A nanobody against a DinB family protein: substitutions at a helical, charge-rich site

A histidine on a helix is the residue to notice first at this site, because two different loops of the binder rest against it. Around it the surface is mixed: leucines and a phenylalanine lie among arginines, a glutamate and an aspartate, so a binder has to satisfy greasy and charged neighbors almost side by side. The target is a DinB family protein from a Chloroflexota bacterium, and the binder is a nanobody, a single antibody domain that makes its contacts here through its three variable loops, CDR1, CDR2 and CDR3. Structures and outcomes alike are computed, not measured: each verdict reflects how a structure prediction model rates the variant's interface, and whether any of these proteins really binds is unknown.

Target sequence: MTGTVMAEALAHIYTLNHRNALEAVADLDEDKLRWRPPRSNSVAFNLWHIARWADHFQSILSTMTPTLRERIGATPELWTRAGYAAKWGFPQDGLGTVQTGMGMDEDASAKLALPAKPELLHYVTGAFELADRGVRLVRDDDLTQPAELDADRVPWLSSPTQYGTVGIWIATGIRHEARHLGMIEALKGASGLRGTVTV

Starting nanobody: EVQLVESGGGLVQAGGSLRLSCAASGRTFSIWLMGWFRQAPGKERTFVARIHWRYGFKYYADSVKGRFTISRDNAKNTVYLQMNSLKPEDTAIYYCAATDDVEYPDEYDYWGQGTQVTVSS

Structure prediction before any mutation:
Amino acid sequence: MTGTVMAEALAHIYTLNHRNALEAVADLDEDKLRWRPPRSNSVAFNLWHIARWADHFQSILSTMTPTLRERIGATPELWTRAGYAAKWGFPQDGLGTVQTGMGMDEDASAKLALPAKPELLHYVTGAFELADRGVRLVRDDDLTQPAELDADRVPWLSSPTQYGTVGIWIATGIRHEARHLGMIEALKGASGLRGTVTV
Amino acid sequence: EVQLVESGGGLVQAGGSLRLSCAASGRTFSIWLMGWFRQAPGKERTFVARIHWRYGFKYYADSVKGRFTISRDNAKNTVYLQMNSLKPEDTAIYYCAATDDVEYPDEYDYWGQGTQVTVSS
């Protein structure tokens, strides 16, 4: 096996989500970042949510197999290591599953005091950088390895083998982040701005 | 190890322009932020601008916003600072800096030797 062709394709698609998310918000002022229609989350919330998932995703990937632990090195979430919840004055509970916003109450998400764009993007780009570094170190031989997950770190699991392989874990990350990128583009359109999804 | 070498400083009249360059060499693959700082005589070093290596996102100190532009050339591993509408207050030694530390993004690990910019009135 030549070692990296499929892994490079997955890494490309995964990291493209991050570039597209940053491009989608590049021209937004603070009002547009925070605008939300009824029963929907803001662009800022969706961007934070993508970054929290990327941060969580990379931390799991970095220890998912002995080979990946050796090559990537165990990489705890930037969110916890750098104390971002405390820096932003976020509560210690009510931030959804593993503090990613997943399952978060709609009224609570609407009231979440996300920081100004420069501070928000400091975390977002750091989380994306860690996730991109990790996924770029994956090789084709890793992709078929069992993805045995710890329920303490992935508490929505119905079984330790729910995702099957490392490759499926990566594909799930691609899918999840792309969904929220689509929500960002839709919110831009709903607020009267041009989206970037057609380009 | 990363080495940074600045160039392009000099003497310029107020209202003029200069372009600083910072060439990075060594293990540049791991760099995620590069930036410019400046130190006026008798003052502490202060932030000027930064750029995310991979994503190109840029951030500027308020005092230079609209006048300075940071950019990079991936092929040359080089970051630029285009300085327009220069003021005497911009007089300083300008330092290029870089970091690969995502946890402490405000603490830059690699520094150039600096290049002098002098703006005469």

Residues are numbered sequentially along each chain as shown. The histidine is the target's His122. In the starting design, the binder's Arg50 hydrogen-bonds to it and Pro105 lies against it. Binder Trp32, in CDR1, covers target Thr125, Gly126 and Glu129. In CDR2, binder Arg54 forms a salt bridge with target Glu129, and Tyr55, Phe57 and Tyr59 line up along the helices. In CDR3, binder Val102 sits among target Leu78, Gly126, Glu129 and Leu130, while Glu103 pairs with target Arg81. Each design below changes one binder residue and is compared with the working design, the best found up to that point.

The first design carries Y55S, in CDR2. Tyr55 lies against target Leu22 and Phe128 and hydrogen-bonds to target Asp132. The substitution is computed to be unfavorable, and the starting design remains the working design. The model does not place Ser55 dependably, so no new contacts can be read. A likely reason is the loss of the aromatic ring, since serine is too small to cover the same hydrophobic surface.

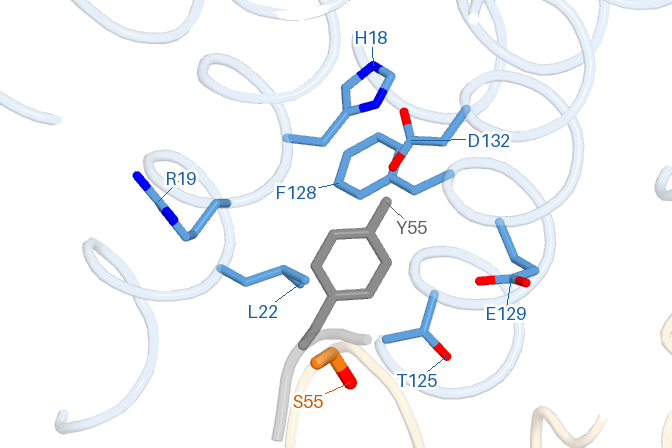
Close-up of Y55S, with the old side chain in gray, the new one in orange and target residues, including Leu22, Phe128 and Asp132, in blue. Dashes in these pictures mark polar contacts in a single prediction; only those that persist from model to model count as bonds in the text.

Y59M comes next, also in CDR2, where Tyr59 rests on target Pro118. This one is computed to be neutral, neither favorable nor unfavorable to any clear degree, and it is not carried forward. Met59 keeps the contact with Pro118. Both side chains are large and largely nonpolar, which probably explains why the exchange matters so little.

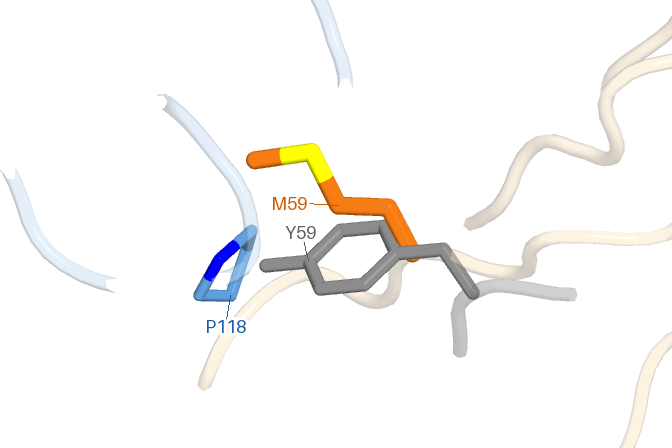
Close-up of Y59M beside target Pro118.

F57V shortens a side chain in the middle of CDR2. Phe57 packs against target Leu121. The substitution is computed to be favorable, and the design carrying it becomes the working design. Val57 touches target Leu22, Leu121 and Thr125, and the neighboring binder Tyr55 gains a hydrogen bond to the backbone of target Phe128. It seems that a compact nonpolar side chain suits this spot better than a bulky ring.

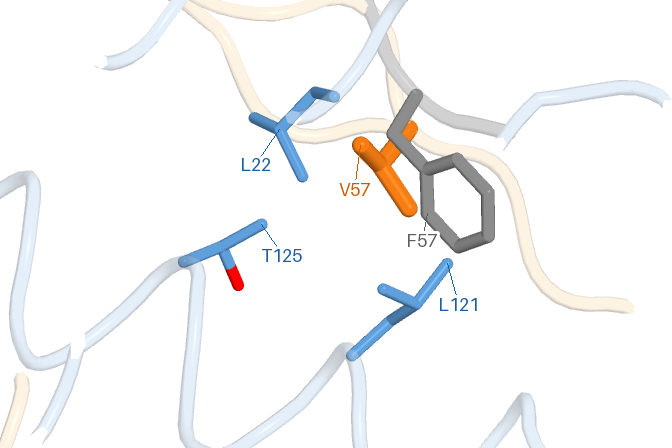
Close-up of F57V near target Leu22, Leu121 and Thr125.

With Val57 in place, Y55W returns to the neighboring tyrosine. Tyr55 now packs against target Leu22, Thr125 and Phe128, and hydrogen-bonds to both Asp132 and the backbone of Phe128. Tryptophan here is computed to be unfavorable, so Tyr55 stays. Trp55 reaches more of the target, touching His18, Arg19, Leu22, Thr125, Phe128 and Asp132, but neither hydrogen bond is modelled any longer, and binder Val57 loses Leu22. The larger ring probably does not make up for the tyrosine's polar end.

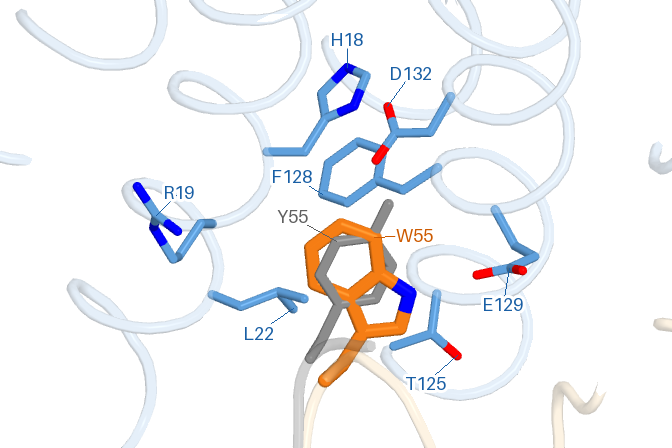
Close-up of Y55W among target His18, Arg19, Leu22, Phe128 and Asp132.

H52K alters a CDR2 residue that packs on target Thr125. It is computed to be unfavorable, and the working design is unchanged. The new contacts do not make this obvious: Lys52 still packs on Thr125 and gains hydrogen bonds to both Thr125 and target His122. The one visible loss is elsewhere, where binder Val57 no longer touches target Leu121. Perhaps the full positive charge of lysine is costly here, but the contacts alone do not settle it.

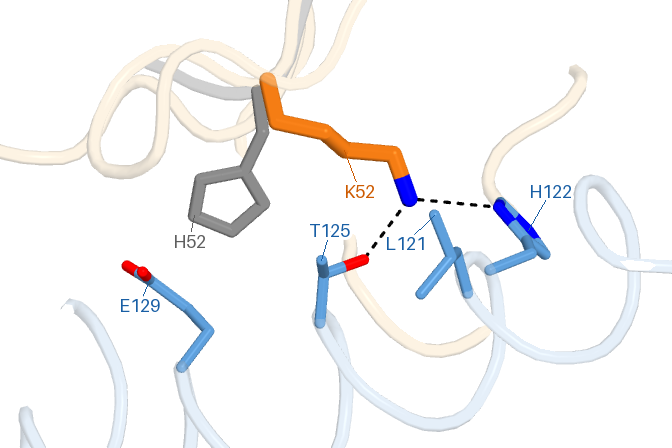
Close-up of H52K near target His122 and Thr125.

V57I adds a single carbon to the valine that touches target Leu22, Leu121 and Thr125. The result is computed to be unfavorable, and valine is kept. Ile57 retains only the contact with Leu22. As with the original phenylalanine, extra bulk seems to fit less well at this position, even when it is nonpolar.

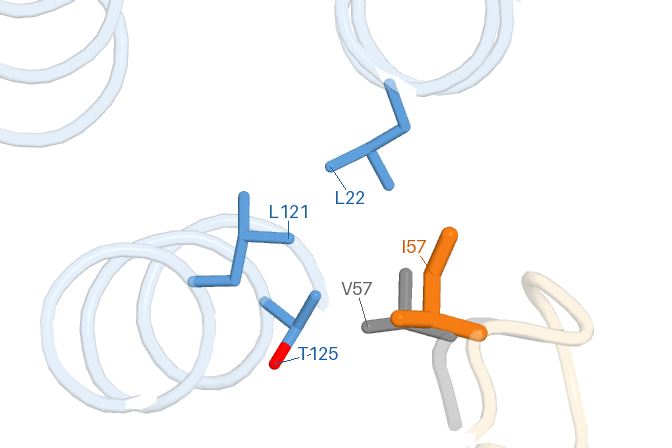
Close-up of V57I near target Leu22, Leu121 and Thr125.

Y55R puts a long, positively charged side chain where Tyr55 packs on target Leu22, Thr125 and Phe128 and hydrogen-bonds to Asp132 and the backbone of Phe128. It is computed to be strongly unfavorable and is set aside. The model offers no reliable placement for Arg55, so its contacts cannot be described. The probable cause is that arginine gives up the aromatic ring and brings a charge to a partly hydrophobic patch; the nearby aspartate evidently does not compensate.

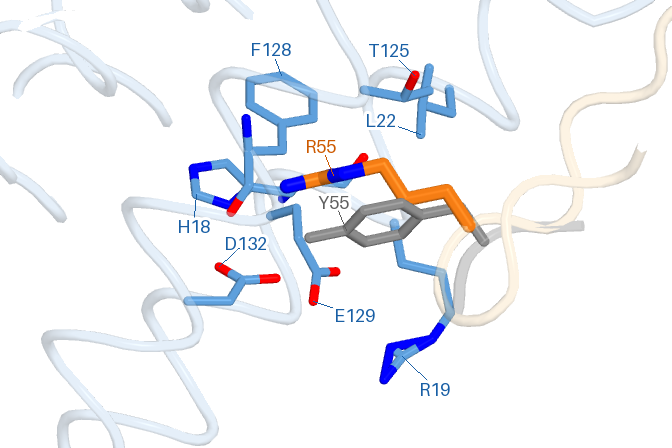
Close-up of Y55R, the variant laid onto the earlier design's pose, with target Leu22, Phe128 and Asp132 among the residues drawn.

V57K makes a similar change of character at position 57, replacing the valine that sits against target Leu22, Leu121 and Thr125. This substitution, too, is computed to be strongly unfavorable, and Val57 remains. Again the model gives no trustworthy position for the new side chain. Lysine's charge is likely a poor match for a spot flanked by two leucines.

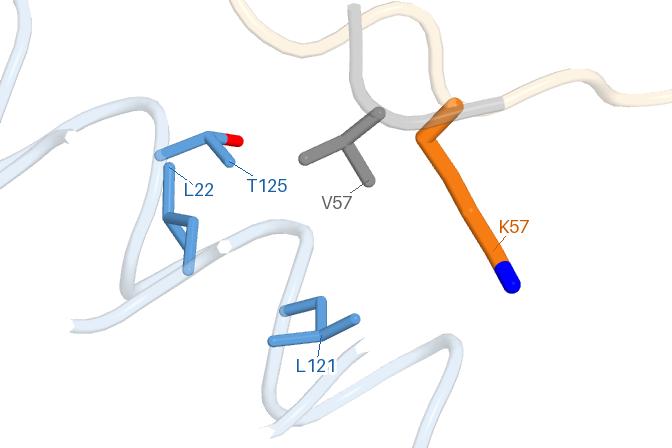
Close-up of V57K near target Leu22, Leu121 and Thr125.

Attention now moves to CDR3 with E103Y. Glu103 packs on target Arg81 and forms a salt bridge with it, and the substitution removes that charge pairing. It is computed to be strongly favorable and enters the working design. Tyr103 still packs on Arg81, adds target Pro76, Leu78 and Leu130, and hydrogen-bonds to the backbone of Pro76. In CDR2, binder Tyr55 gains contact with target Arg19 but loses Thr125 and its hydrogen bond to the backbone of Phe128. A broad aromatic ring with a polar end probably uses this mixed surface better than a single charge pairing does.

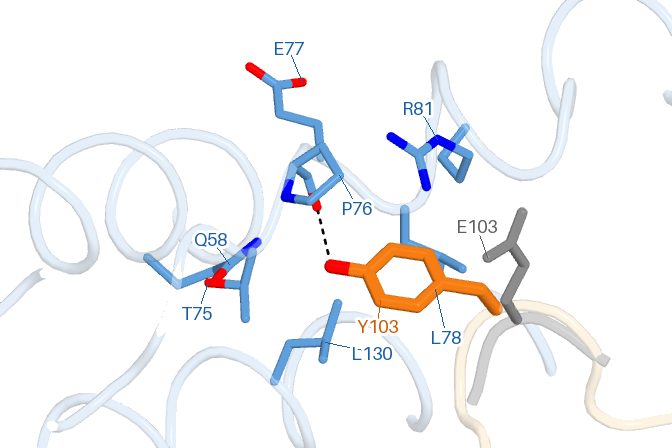
Close-up of E103Y near target Pro76, Leu78, Arg81 and Leu130.

Y104N changes the next residue along. Tyr104 makes only a marginal contact with target Arg81. The substitution is computed to be favorable, and it joins the working design. Asn104 itself has no lasting contact with the target, but binder Asp106, two residues on, gains a hydrogen bond to target His122. That new bond may contribute, though the contacts do not show why asparagine should bring it about.

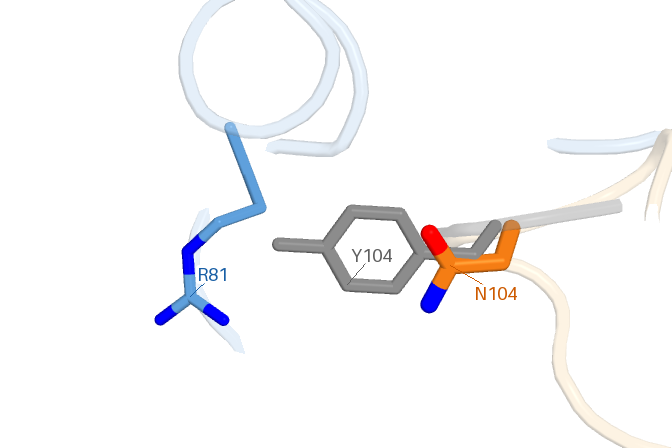
Close-up of Y104N near target Arg81.

D106R reverses the charge of that same Asp106, which hydrogen-bonds to target His122. The design is computed to be unfavorable, and aspartate stays. Arg106 finds no stable partner on the target. Some contacts appear elsewhere: binder Trp32 packs on His122, His52 hydrogen-bonds to Thr125, and Tyr55 regains Thr125 while losing Arg19. These do not seem to offset the loss of an acidic group beside the histidine.

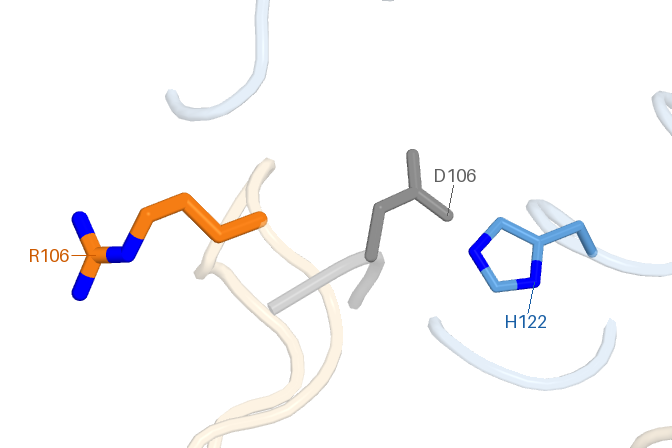
Close-up of D106R near target His122.

Y103V trims the new tyrosine, which packs on target Pro76, Leu78, Arg81 and Leu130 and hydrogen-bonds to the backbone of Pro76. It is computed to be strongly unfavorable, and Tyr103 is retained. Val103 touches only Arg81, and binder Asp106 loses its hydrogen bond to target His122. Valine is nonpolar but small and cannot hydrogen-bond through its side chain, so it likely replaces little of what tyrosine provides.

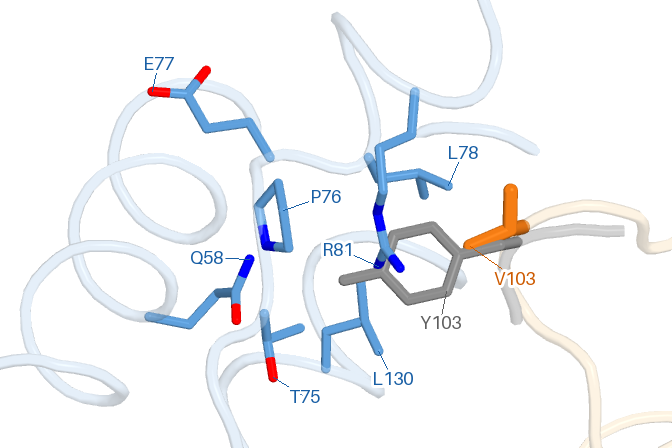
Close-up of Y103V near target Pro76, Leu78, Arg81 and Leu130.

T99S is a modest change near the start of CDR3, at a residue with no steady contact with the target. It is computed to be favorable and becomes part of the working design. Ser99 does not touch the target either, but contacts shift around it. Binder Trp32 and Leu33 now pack on target His122, and Arg54 packs on Asp132. In exchange, Trp32 gives up Thr125, Arg50 loses its hydrogen bond to His122, and Asp100 loses a backbone hydrogen bond to Arg133. With gains and losses so mixed, the contacts do not explain the result.

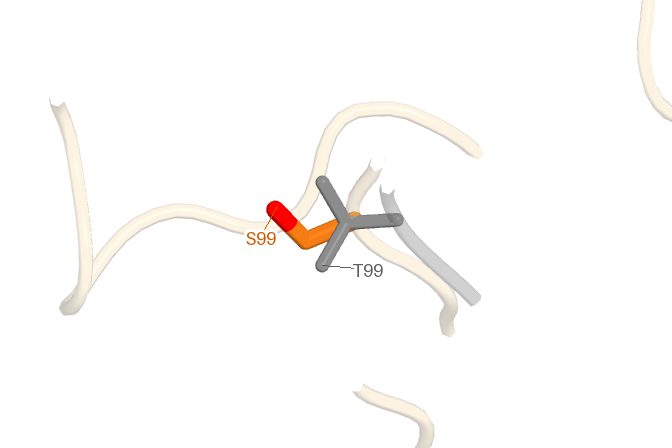
Close-up of T99S, where no target residue is close enough to be drawn.

Y103S tests the same tyrosine with a small polar side chain, again in place of contacts with target Pro76, Leu78, Arg81 and Leu130 and the hydrogen bond to the backbone of Pro76. This is computed to be unfavorable, and tyrosine stays. Ser103 reaches only Arg81. Binder Asp106 gains a hydrogen bond to target His122, but Arg54 loses its packing and salt bridge with Asp132, and Val102 loses Leu78. Serine keeps a hydroxyl but lacks the ring, which suggests that the ring matters.

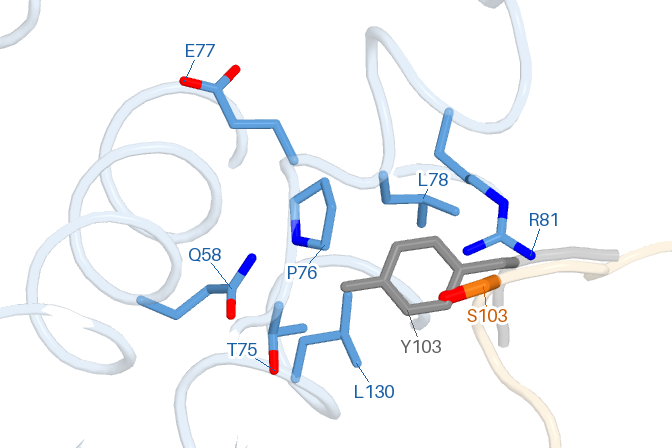
Close-up of Y103S near target Pro76, Leu78, Arg81 and Leu130.

In D106P, proline replaces an aspartate that, in the working design, forms a salt bridge with target Lys87. The substitution is computed to be unfavorable and goes no further. Pro106 has no steady contact with the target. Elsewhere, binder Arg54 loses its packing and salt bridge with Asp132, and Pro105 loses target Ala82. The simplest reading is that proline has no charge with which to answer the lysine.

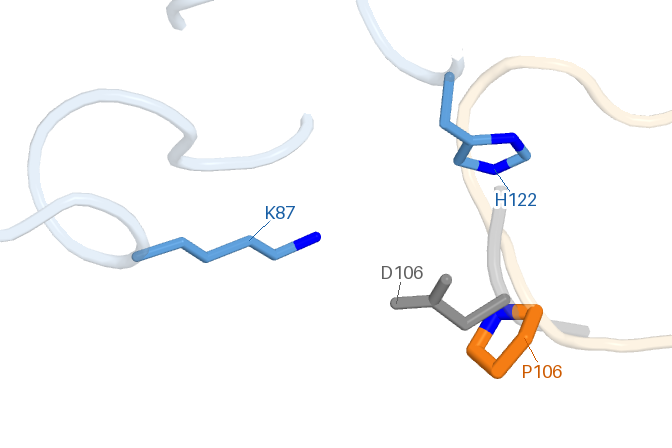
Close-up of D106P near target Lys87 and His122.

W32D replaces the CDR1 tryptophan, which covers target His122, Gly126 and Glu129. It is computed to be unfavorable, and Trp32 remains. Asp32 forms a salt bridge with target Arg133 but also lies near Glu129, which carries the same negative charge. Binder Arg54 and Tyr55 pick up some contacts, whereas Ser30 loses its backbone hydrogen bond to Arg133 and Leu33 loses His122. One new salt bridge probably does not repay the loss of a large aromatic surface.

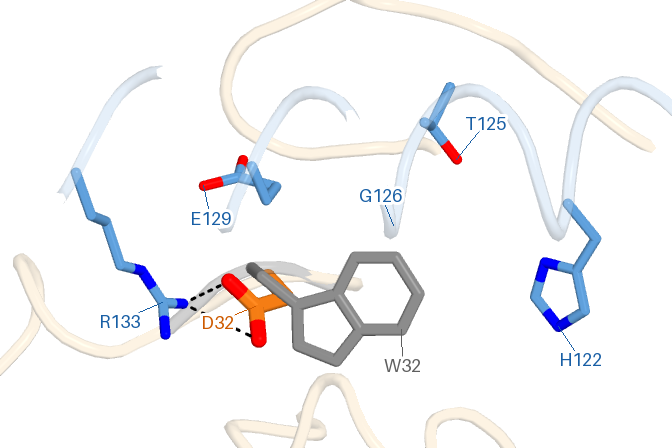
Close-up of W32D near target His122, Gly126, Glu129 and Arg133.

S30T touches the edge of CDR1, where the backbone of Ser30 hydrogen-bonds to target Arg133. The change is computed to be neutral and is not adopted. Thr30 keeps the same backbone hydrogen bond. Because the side chain takes no part in that bond, a slightly larger one probably changes little.

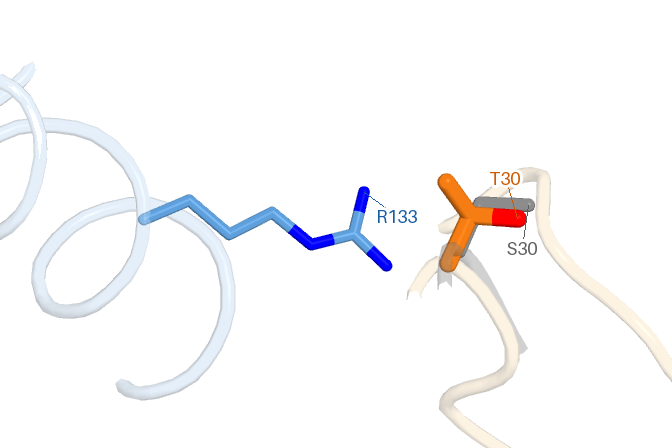
Close-up of S30T near target Arg133.

S30D places a negative charge at the same position, with the same backbone hydrogen bond to target Arg133 at stake. It, too, is computed to be neutral, and serine stays. The backbone bond persists, and binder Arg54 gains packing on target Arg136. An acid near an arginine might be expected to help, yet no salt bridge between them is modelled.

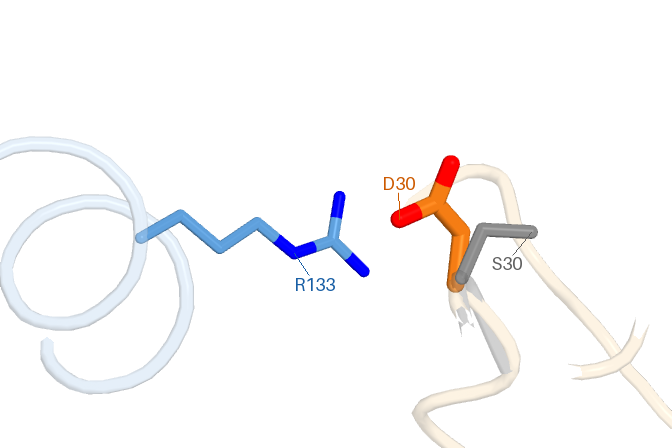
Close-up of S30D near target Arg133.

The best design overall is therefore the one that carries F57V, E103Y, Y104N and T99S. Relative to the starting nanobody it is computed to be strongly favorable, and its interface is predicted with confidence.

Final nanobody: EVQLVESGGGLVQAGGSLRLSCAASGRTFSIWLMGWFRQAPGKERTFVARIHWRYGVKYYADSVKGRFTISRDNAKNTVYLQMNSLKPEDTAIYYCAASDDVYNPDEYDYWGQGTQVTVSS

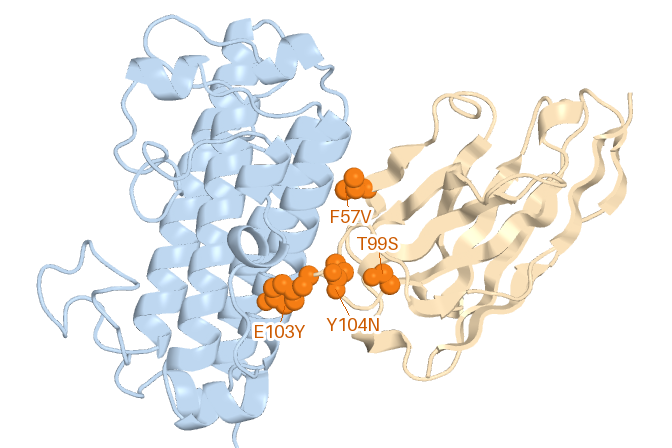
The whole final complex, with the target in pale blue, the binder in pale orange and the side chains that differ from the start shown as orange spheres.

What this target wants, as far as the predictions show, is a binder that matches its mixture of greasy and charged surface point by point. Two tyrosines stand out. At position 55 the predictions favor an aromatic ring with a polar end, set against target Leu22 and within hydrogen-bonding reach of Asp132; serine, tryptophan and arginine all fare worse. At position 103 they favor tyrosine again, over target Pro76, Leu78, Arg81 and Leu130, ahead of glutamate, valine and serine. Position 57 calls for a compact nonpolar side chain beside Leu22 and Leu121: valine is preferred to phenylalanine and isoleucine, and lysine is best avoided.

Around these, Trp32 is favored over aspartate for covering His122 and its neighbors, and an acid at position 106 suits a corner shared by His122 and Lys87, where arginine and proline do worse. Histidine is preferred to lysine at position 52, for reasons that remain unclear. Positions 30 and 59 tolerate the changes tried. Asparagine at 104 and serine at 99 are both favored, but neither touches the target steadily, so they are weaker guides to general rules. Arg54, which pairs with target Glu129 and Asp132 in the final model, and Val102, which sits between Leu78 and Leu130, look important but were never varied, so their value is inferred from contacts alone. Above all, the predictions caution against placing a positive charge among the leucines, and against giving up a well-placed aromatic ring for a small side chain or a lone salt bridge.